The target was the chaperone NapD from Marinobacter, and the sequence used may cover only one domain of it.

Target sequence: MPDITDSPEVHIASFIVHFHNAQRDSLERFLKAEADLEVQPSDPPGDGRLVVVCEGPHQGHILDRMDAIEQVPGVLGCSLVYHEVMSAREAEQELISEVISG

The starting design was a helical minibinder of 79 residues: EKRREKSSAFAKAVAFLKELVEAAGSDNPKIQELVEKIMEKATSKQLASLVALLVMSDDDGSIERILEILEQFLERIER

A model of the two together, with the target as the first chain:
Amino acid sequence: MPDITDSPEVHIASFIVHFHNAQRDSLERFLKAEADLEVQPSDPPGDGRLVVVCEGPHQGHILDRMDAIEQVPGVLGCSLVYHEVMSAREAEQELISEVISG
Amino acid sequence: EKRREKSSAFAKAVAFLKELVEAAGSDNPKIQELVEKIMEKATSKQLASLVALLVMSDDDGSIERILEILEQFLERIER
Repeated sequence: MPDITDSPEVHIASFIVHFHNAQRDSLERFLKAEADLEVQPSDPPGDGRLVVVCEGPHQGHILDRMDAIEQVPGVLGCSLVYHEVMSAREAEQELISEVISG
Repeated sequence: EKRREKSSAFAKAVAFLKELVEAAGSDNPKIQELVEKIMEKATSKQLASLVALLVMSDDDGSIERILEILEQFLERIER
């Protein structure tokens, strides 16, 4: 087993989901039910594409979410666009800034 | 306390955005202004979404399309 005592990381990824428009509402409900996913508002409705942002503890989590989405009826596939890593400390600092300003 | 430093993931997203804009052939000062305003307000997750929006629309590649995406995005994060 790998040593995990002090390697807290937060992985941030965004990807494009391609889907049949007839399934948009059910797909969005699936995505919005997942706490680790954020759906970017679709500006060209009816385009059959959505942007999703995923946050997780490692790359495998990101890939598992993409696989799960690909199994949703009407989804044609997911294309990973962006993936970066930040420390949990950096992620916490972003949350604190939002709370103070809210 | 002052101004909080942005994460390294945030800095990398900014670099990626600048590369996308330069690949479109634009050193447009308005684009630079919008990117700076977005960087002041956006979280790393919001920037990740912006990068994907720009990639999704990249086949147009026009300065006008890039400006539209940036302006609409800035409006959303300011609300």

The site lay mainly on the target's strands, where Ile12, Ile16, Val51, Val53, Val81 and Tyr82 offered nonpolar surface alongside the polar Ser14, Gln40, Arg49 and several glutamates. It extended to a loop around target Asp43 and a helix carrying target Glu94.

All structures and binding effects here were computed, and none was measured. Each trial mutated the best binder so far, called the parent.

## Trial 1: Arg4

The variant with methionine in place of Arg4 was predicted to bind about as well as the parent. This loop arginine had only grazed target Gln93 and Ser97, and methionine found no lasting contact. The mutation was not kept.

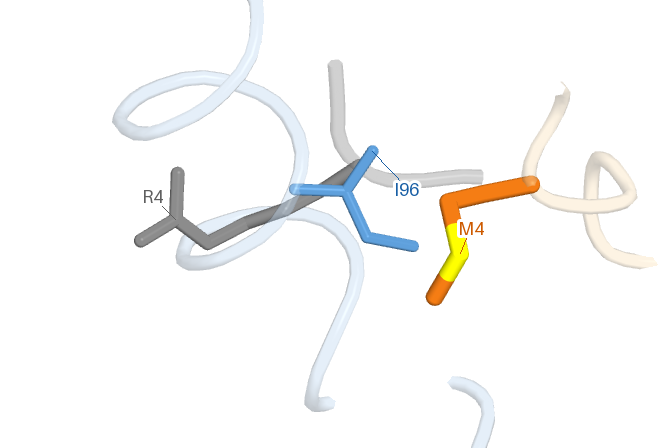
Methionine (orange) in place of Arg4 (gray), with target Ile96 (blue) and the parent overlaid on the new pose. These views use one predicted model apiece and draw its polar contacts as dashes; the description keeps to bonds found in a majority of the models.

## Trial 2: Ala48

Leucine in place of Ala48 left the binder binding far less tightly in the prediction. In helix 3, the alanine had rested against target Tyr82 and made a backbone hydrogen bond with target Ser14. The variant could not be placed reliably on the target, perhaps because leucine's shape fitted poorly there. Alanine stayed.

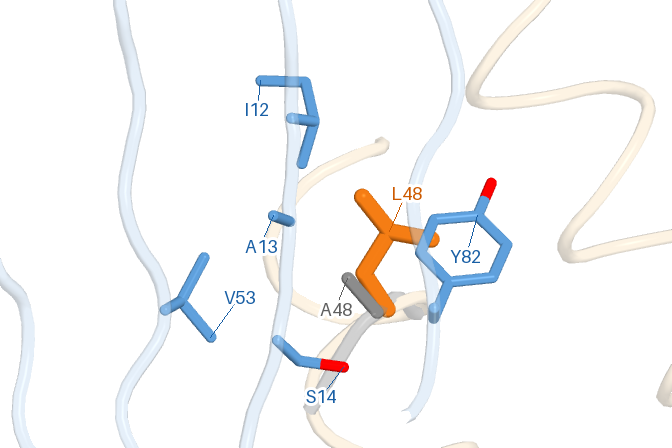
Leucine in place of Ala48, overlaid on the parent's pose beside target Ile12, Ser14 and Tyr82.

## Trial 3: Arg4 and Leu53

With histidine in place of Arg4 and phenylalanine in place of Leu53, modelled binding was about as strong as before. Histidine made no stable contact. The ring kept leucine's packing against target Gln40 and Val51 and also reached target Pro41 and Ser42, without evident benefit. Neither mutation was retained.

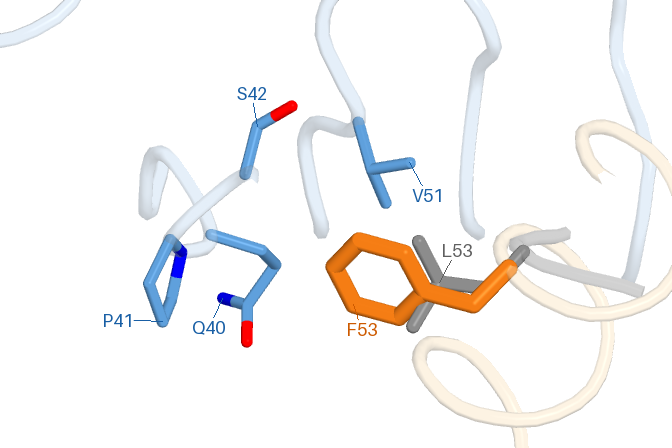
Phenylalanine in place of Leu53, with target Gln40, Pro41, Ser42 and Val51.

## Trial 4: Val55 and Arg76

Tryptophan in place of Val55 and glutamate in place of Arg76 hardly altered predicted binding. Despite its size, tryptophan simply lay against target Val81, as valine had. In helix 4, glutamate turned a glancing contact with target Gln40 into a hydrogen bond. The parent stood.

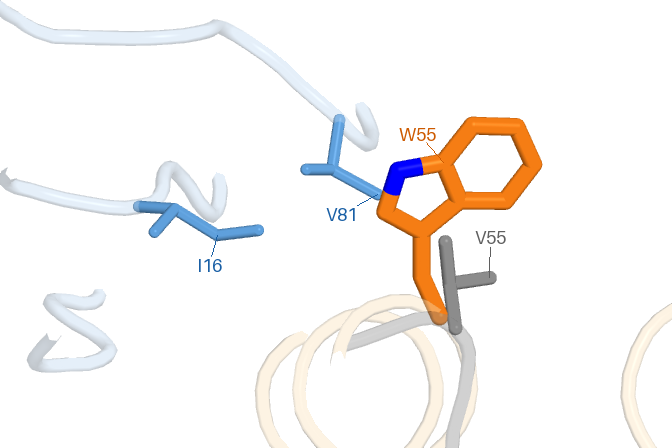
Tryptophan in place of Val55, with target Ile16 and Val81 and the parent overlaid on the new pose.

## Trial 5: Phe16

Were the binder to take serine in place of Phe16, little change in binding would be expected. Neither residue held a steady contact with the target from this helix 1 position, and phenylalanine remained.

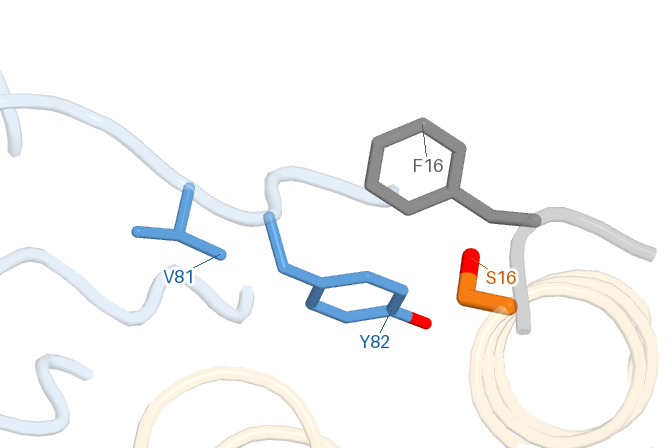
Serine in place of Phe16, with target Val81 and Tyr82.

## Trial 6: Thr43

The variant with asparagine in place of Thr43 was computed to be about as effective as the parent. The loop threonine had brushed target Glu94 and Glu98, whereas asparagine hydrogen-bonded to the latter. That bond may have done little more than replace bonds to water, and the mutation was dropped.

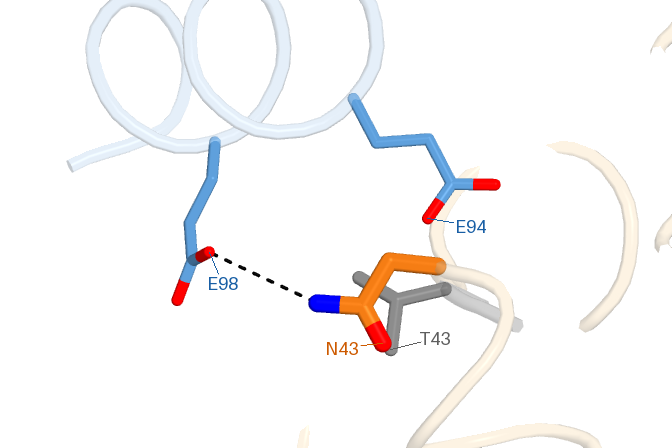
Asparagine in place of Thr43, with target Glu94 and Glu98.

## Trial 7: Lys12 and Ser49

Arginine in place of Lys12 and alanine in place of Ser49 were predicted to tighten binding. Arginine preserved lysine's packing and salt bridge with target Glu84. Alanine gave up serine's hydrogen bond to target Gln40 but still lay against it. Elsewhere, binder Phe16 met target Tyr82 and binder Arg65 formed a salt bridge with target Asp43, while binder Ala9 lost its backbone hydrogen bond to that tyrosine. Alanine's preference for helices may have helped, but neither mutation was tested alone. Both were carried forward.

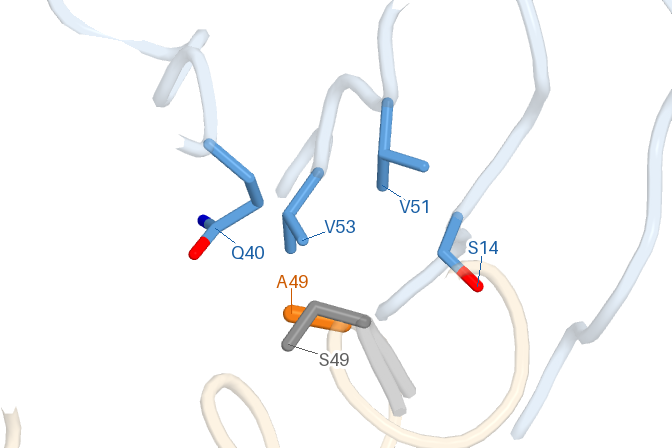
Alanine in place of Ser49, with target Ser14, Gln40, Val51 and Val53.

## Trial 8: Ala48

Glutamate in place of Ala48 sharply reduced predicted binding. Alanine had sat against target Ser14 and Tyr82, but no dependable pose emerged for the variant. Burying a negative charge there, near target Glu84, was probably costly. The mutation was rejected.

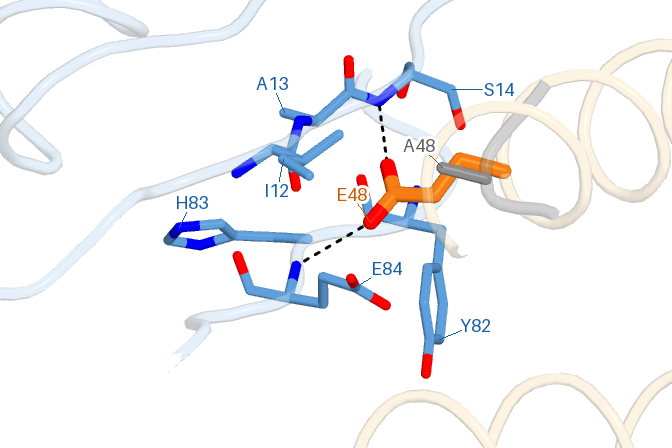
Glutamate in place of Ala48, with target Ile12, Ser14, Tyr82 and Glu84.

## Trial 9: Arg76

Putting tyrosine in place of Arg76 brought no appreciable change in computed binding. The ring kept the packing against target Pro41 but lost arginine's hydrogen bond to target Gln40, which binder Leu53 now touched. These changes may have balanced out, and arginine stayed.

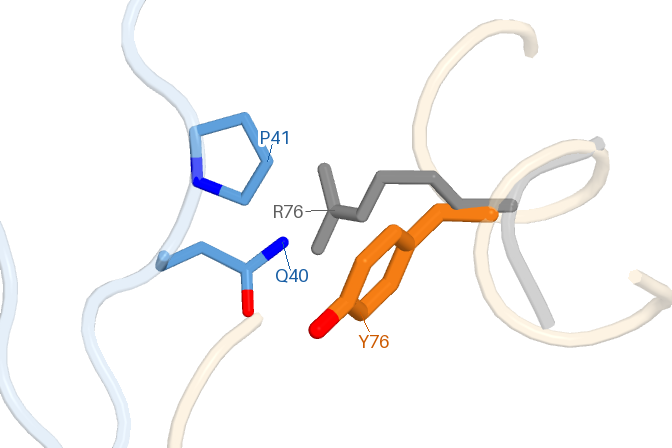
Tyrosine in place of Arg76, with target Gln40 and Pro41.

## Trial 10: Ala9 and Ala49

The variant with leucine in place of both Ala9 and Ala49 was predicted to be a weaker binder. Binder Leu49 reached beyond target Gln40 to target Val51 and Val53, but Leu9 lost alanine's contact with target Met86, keeping only target Glu84. Binder Ser7, Arg12 and Ala13 also lost contacts, suggesting that added bulk had disturbed the seating of helix 1. Either leucine could have been responsible, and both were discarded.

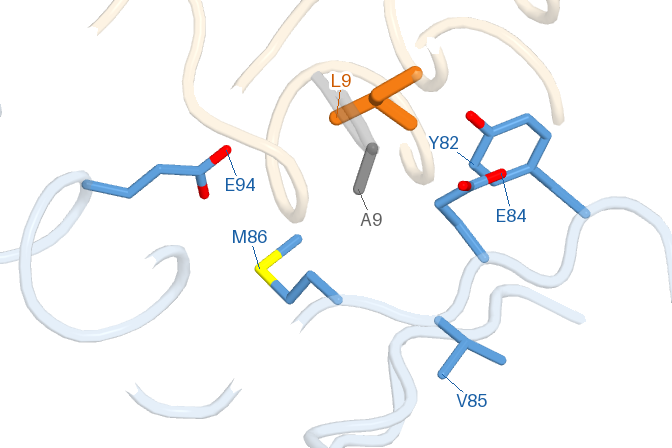
Leucine in place of Ala9, with target Tyr82, Glu84 and Met86.

## Trial 11: Ala52

Isoleucine in place of Ala52 left modelled binding much looser. The alanine, in helix 3, had nestled against target Val51 and Val81. The variant had no convincing pose, which suggested too little room for a bulky branched side chain. It was not kept.

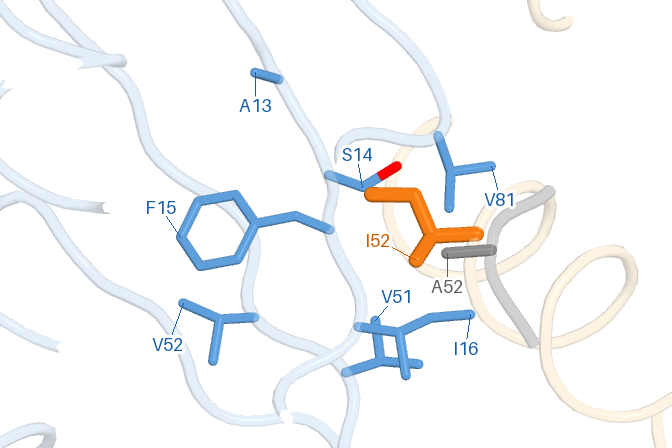
Isoleucine in place of Ala52, overlaid on the parent's pose beside target Ser14, Ile16, Val51 and Val81.

## Trial 12: Ala48

With isoleucine in place of Ala48, the binder was predicted to bind more strongly. Isoleucine retained the backbone hydrogen bond to target Ser14 and spread its packing from target Tyr82 to target Ile12, Ala13, Ser14 and Glu84. Binder Met56 gained target Leu50, although binder Ala13 left the tyrosine and binder Arg65 lost its salt bridge.

Leucine, of equal size, had fared badly, albeit in an earlier parent, so the position of the branch probably mattered. This variant became the parent.

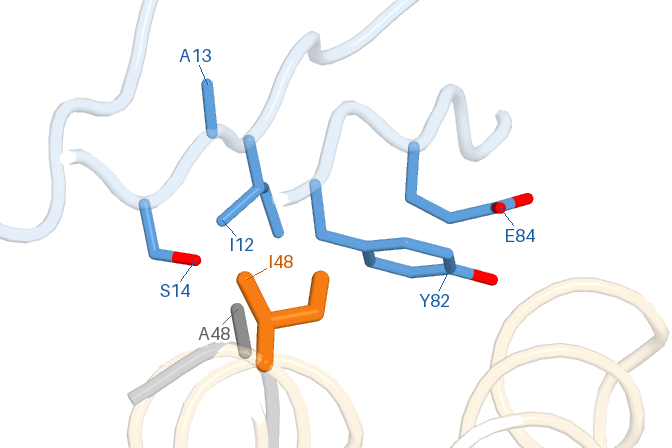
Isoleucine in place of Ala48, with target Ile12, Ala13, Ser14, Tyr82 and Glu84.

## Trial 13: Ile48 and Leu53

Threonine in place of Ile48 and phenylalanine in place of Leu53 greatly reduced computed binding. Threonine kept most of isoleucine's contacts but lost target Glu84, while the ring added target Gln40 and Pro41. The salt bridge from binder Asp59 to target Arg49 also disappeared. Phenylalanine had been tolerated in trial 3, so the smaller, more polar threonine was the likelier cause, though it was not isolated. Neither was retained.

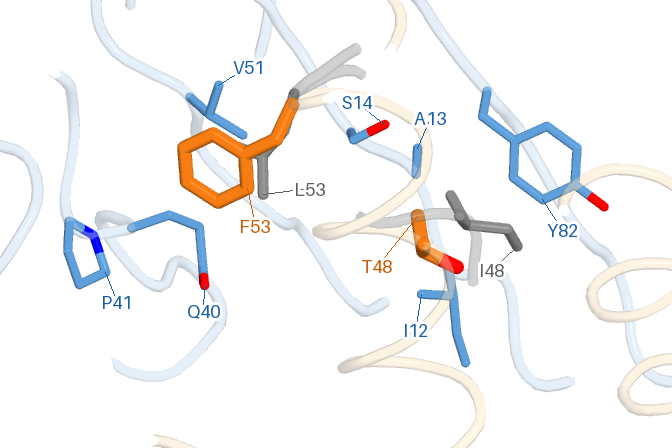
Threonine in place of Ile48 and phenylalanine in place of Leu53, with target Ile12, Ser14, Gln40, Pro41, Val51 and Tyr82.

## Trial 14: Ala52

Taking glycine in place of Ala52 brought a predicted improvement in binding. Alanine had packed against target Val51 and Val81, which glycine only skimmed. However, binder Leu53 gained target Gln40, and binder Arg65 hydrogen-bonded to target Ser42 and the backbone of target Asp43, while binder Gln72 lost a bond to that aspartate. Removing the methyl group may have let the binder settle better, consistent with isoleucine's poor showing here. Glycine was carried forward.

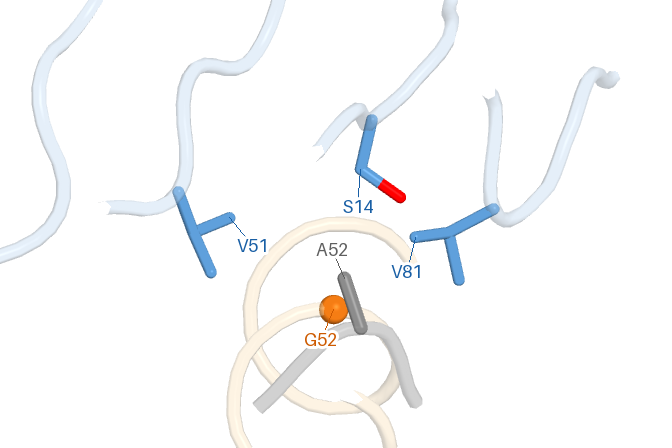
Glycine in place of Ala52, with target Ser14, Val51 and Val81.

## Trial 15: Lys2 and Arg65

The variant with glycine in place of Lys2 and glutamine in place of Arg65 was modelled as a weaker binder. Position 2 had no lasting contact either way. Glutamine lost arginine's bonds to target Ser42 and Asp43, and binder Gln72 and Arg76 lost bonds to the same loop's backbone. This pointed to the shorter, uncharged residue at position 65, without proving it responsible. Both mutations were dropped.

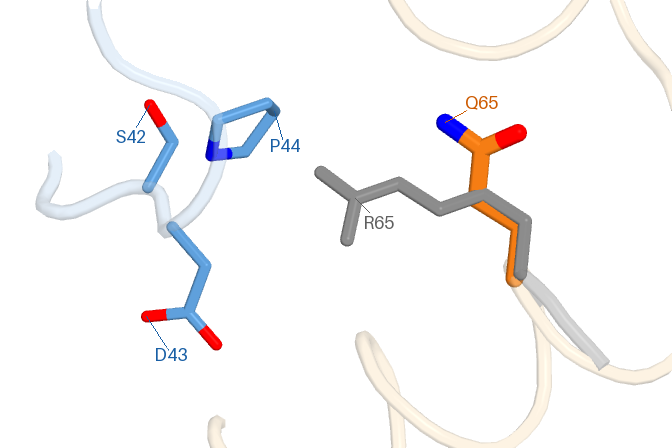
Glutamine in place of Arg65, with target Ser42, Asp43 and Pro44.

## Trial 16: Gln32

Valine in place of Gln32 was predicted to loosen binding greatly. Neither residue steadily touched the target, so direct contacts did not explain this. The pose shifted, parting binder Phe16 from target Tyr82 and breaking binder Ser44's bonds to target Glu94. Valine suits helices poorly and may have disturbed helix 2. Glutamine stayed.

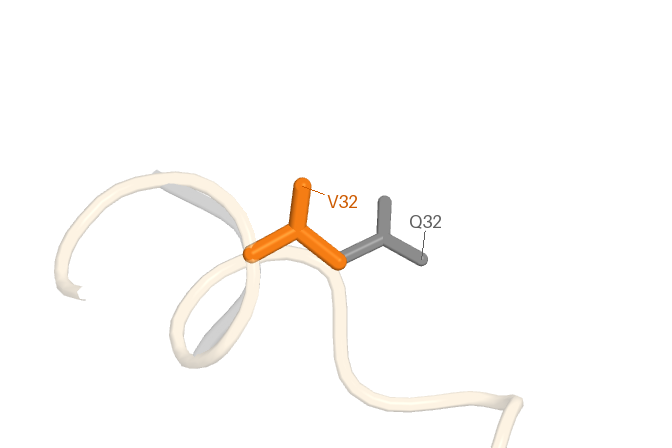
Valine in place of Gln32, with the parent overlaid on the new pose and no target residue near enough to show.

## Trial 17: Glu68

With arginine in place of Glu68, computed binding was weaker. Both residues only brushed target Asp43 and Pro44, and the new positive charge formed no salt bridge. Binder Arg65 and Gln72 lost hydrogen bonds to that loop, possibly because the added arginine repelled its neighbour Arg65. The parent was unchanged.

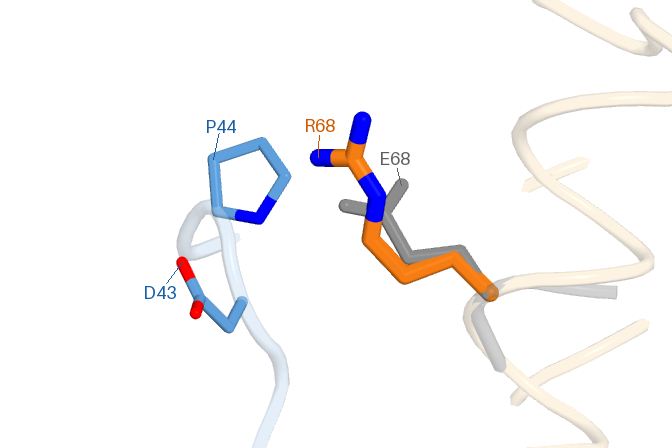
Arginine in place of Glu68, with target Asp43 and Pro44.

## Trial 18: Lys2

Proline in place of Lys2 did not noticeably alter predicted binding. Neither residue engaged the target from this terminal loop, and lysine remained.

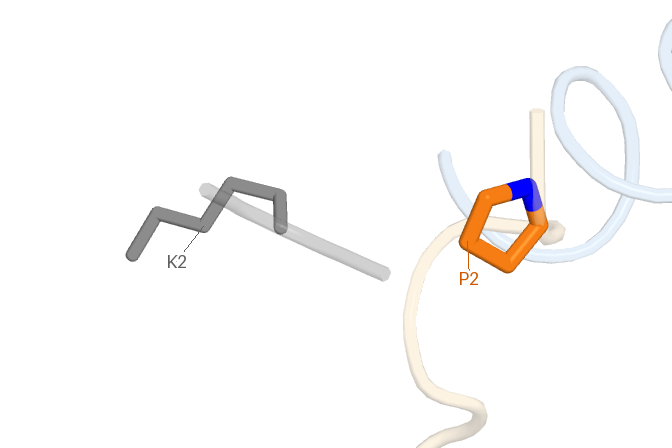
Proline in place of Lys2, with the parent overlaid on the new pose and no target residue near enough to show.

## Trial 19: Ser44

Were the binder to take proline in place of Ser44, a large loss of binding would be expected. At the start of helix 3, serine had made backbone and side-chain hydrogen bonds to target Glu94. Proline, lacking both an amide hydrogen and a hydroxyl, instead touched target Met86 and Ala91, apparently a poor exchange. Binder Arg65, Gln72 and Arg76 also lost bonds to the target's loop. The mutation was rejected.

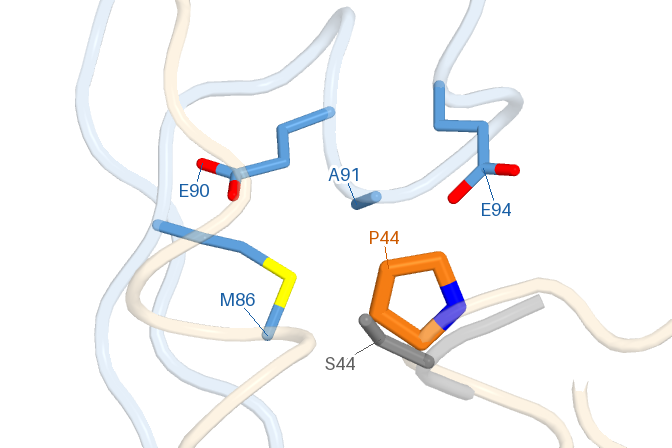
Proline in place of Ser44, with target Met86, Glu90, Ala91 and Glu94.

## The final design

The best design came from trial 14 and was predicted to bind far better than the start. It carried arginine in place of Lys12, isoleucine in place of Ala48, alanine in place of Ser49 and glycine in place of Ala52.

Final sequence: EKRREKSSAFARAVAFLKELVEAAGSDNPKIQELVEKIMEKATSKQLIALVGLLVMSDDDGSIERILEILEQFLERIER

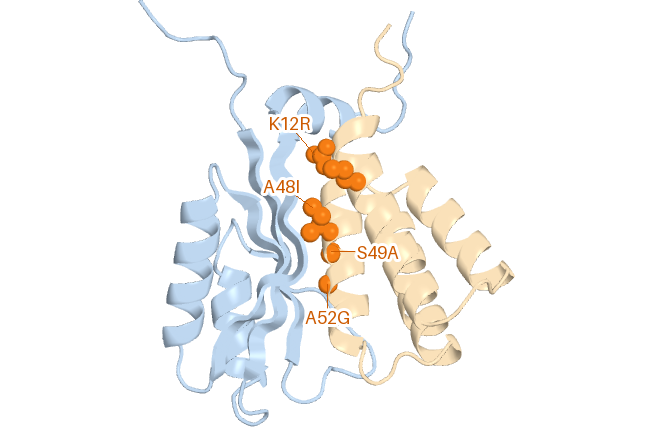
The final complex, with the target pale blue, the binder pale orange and the side chains that differ from the start as orange spheres.

## What the target wanted

The predictions favored a close fit of helix 3 against the target's strands, with isoleucine at binder position 48, alanine at 49 and glycine at 52. Around these, the binder's nonpolar Leu53, Val55 and Met56 covered target Val51, Val81 and Ile16, while its Ala9 and Phe16 met target Met86 and Tyr82.

They also favored keeping the surrounding polar contacts, particularly binder Ser44 with target Glu94 and binder Arg65, alongside Gln72, with the loop around target Asp43. Salt bridges joined binder Arg12 to target Glu84, binder Lys45 to target Glu38 and Glu55, and binder Asp59 to target Arg49, though none was tested in isolation.

The predictions argued against leucine, glutamate and probably threonine at binder position 48, bulk at 52 or at 9 and 49 together, proline at 44, arginine at 68 and, even away from the interface, valine at 32. Aromatic rings at 53, 55 and 76 brought no predicted gain.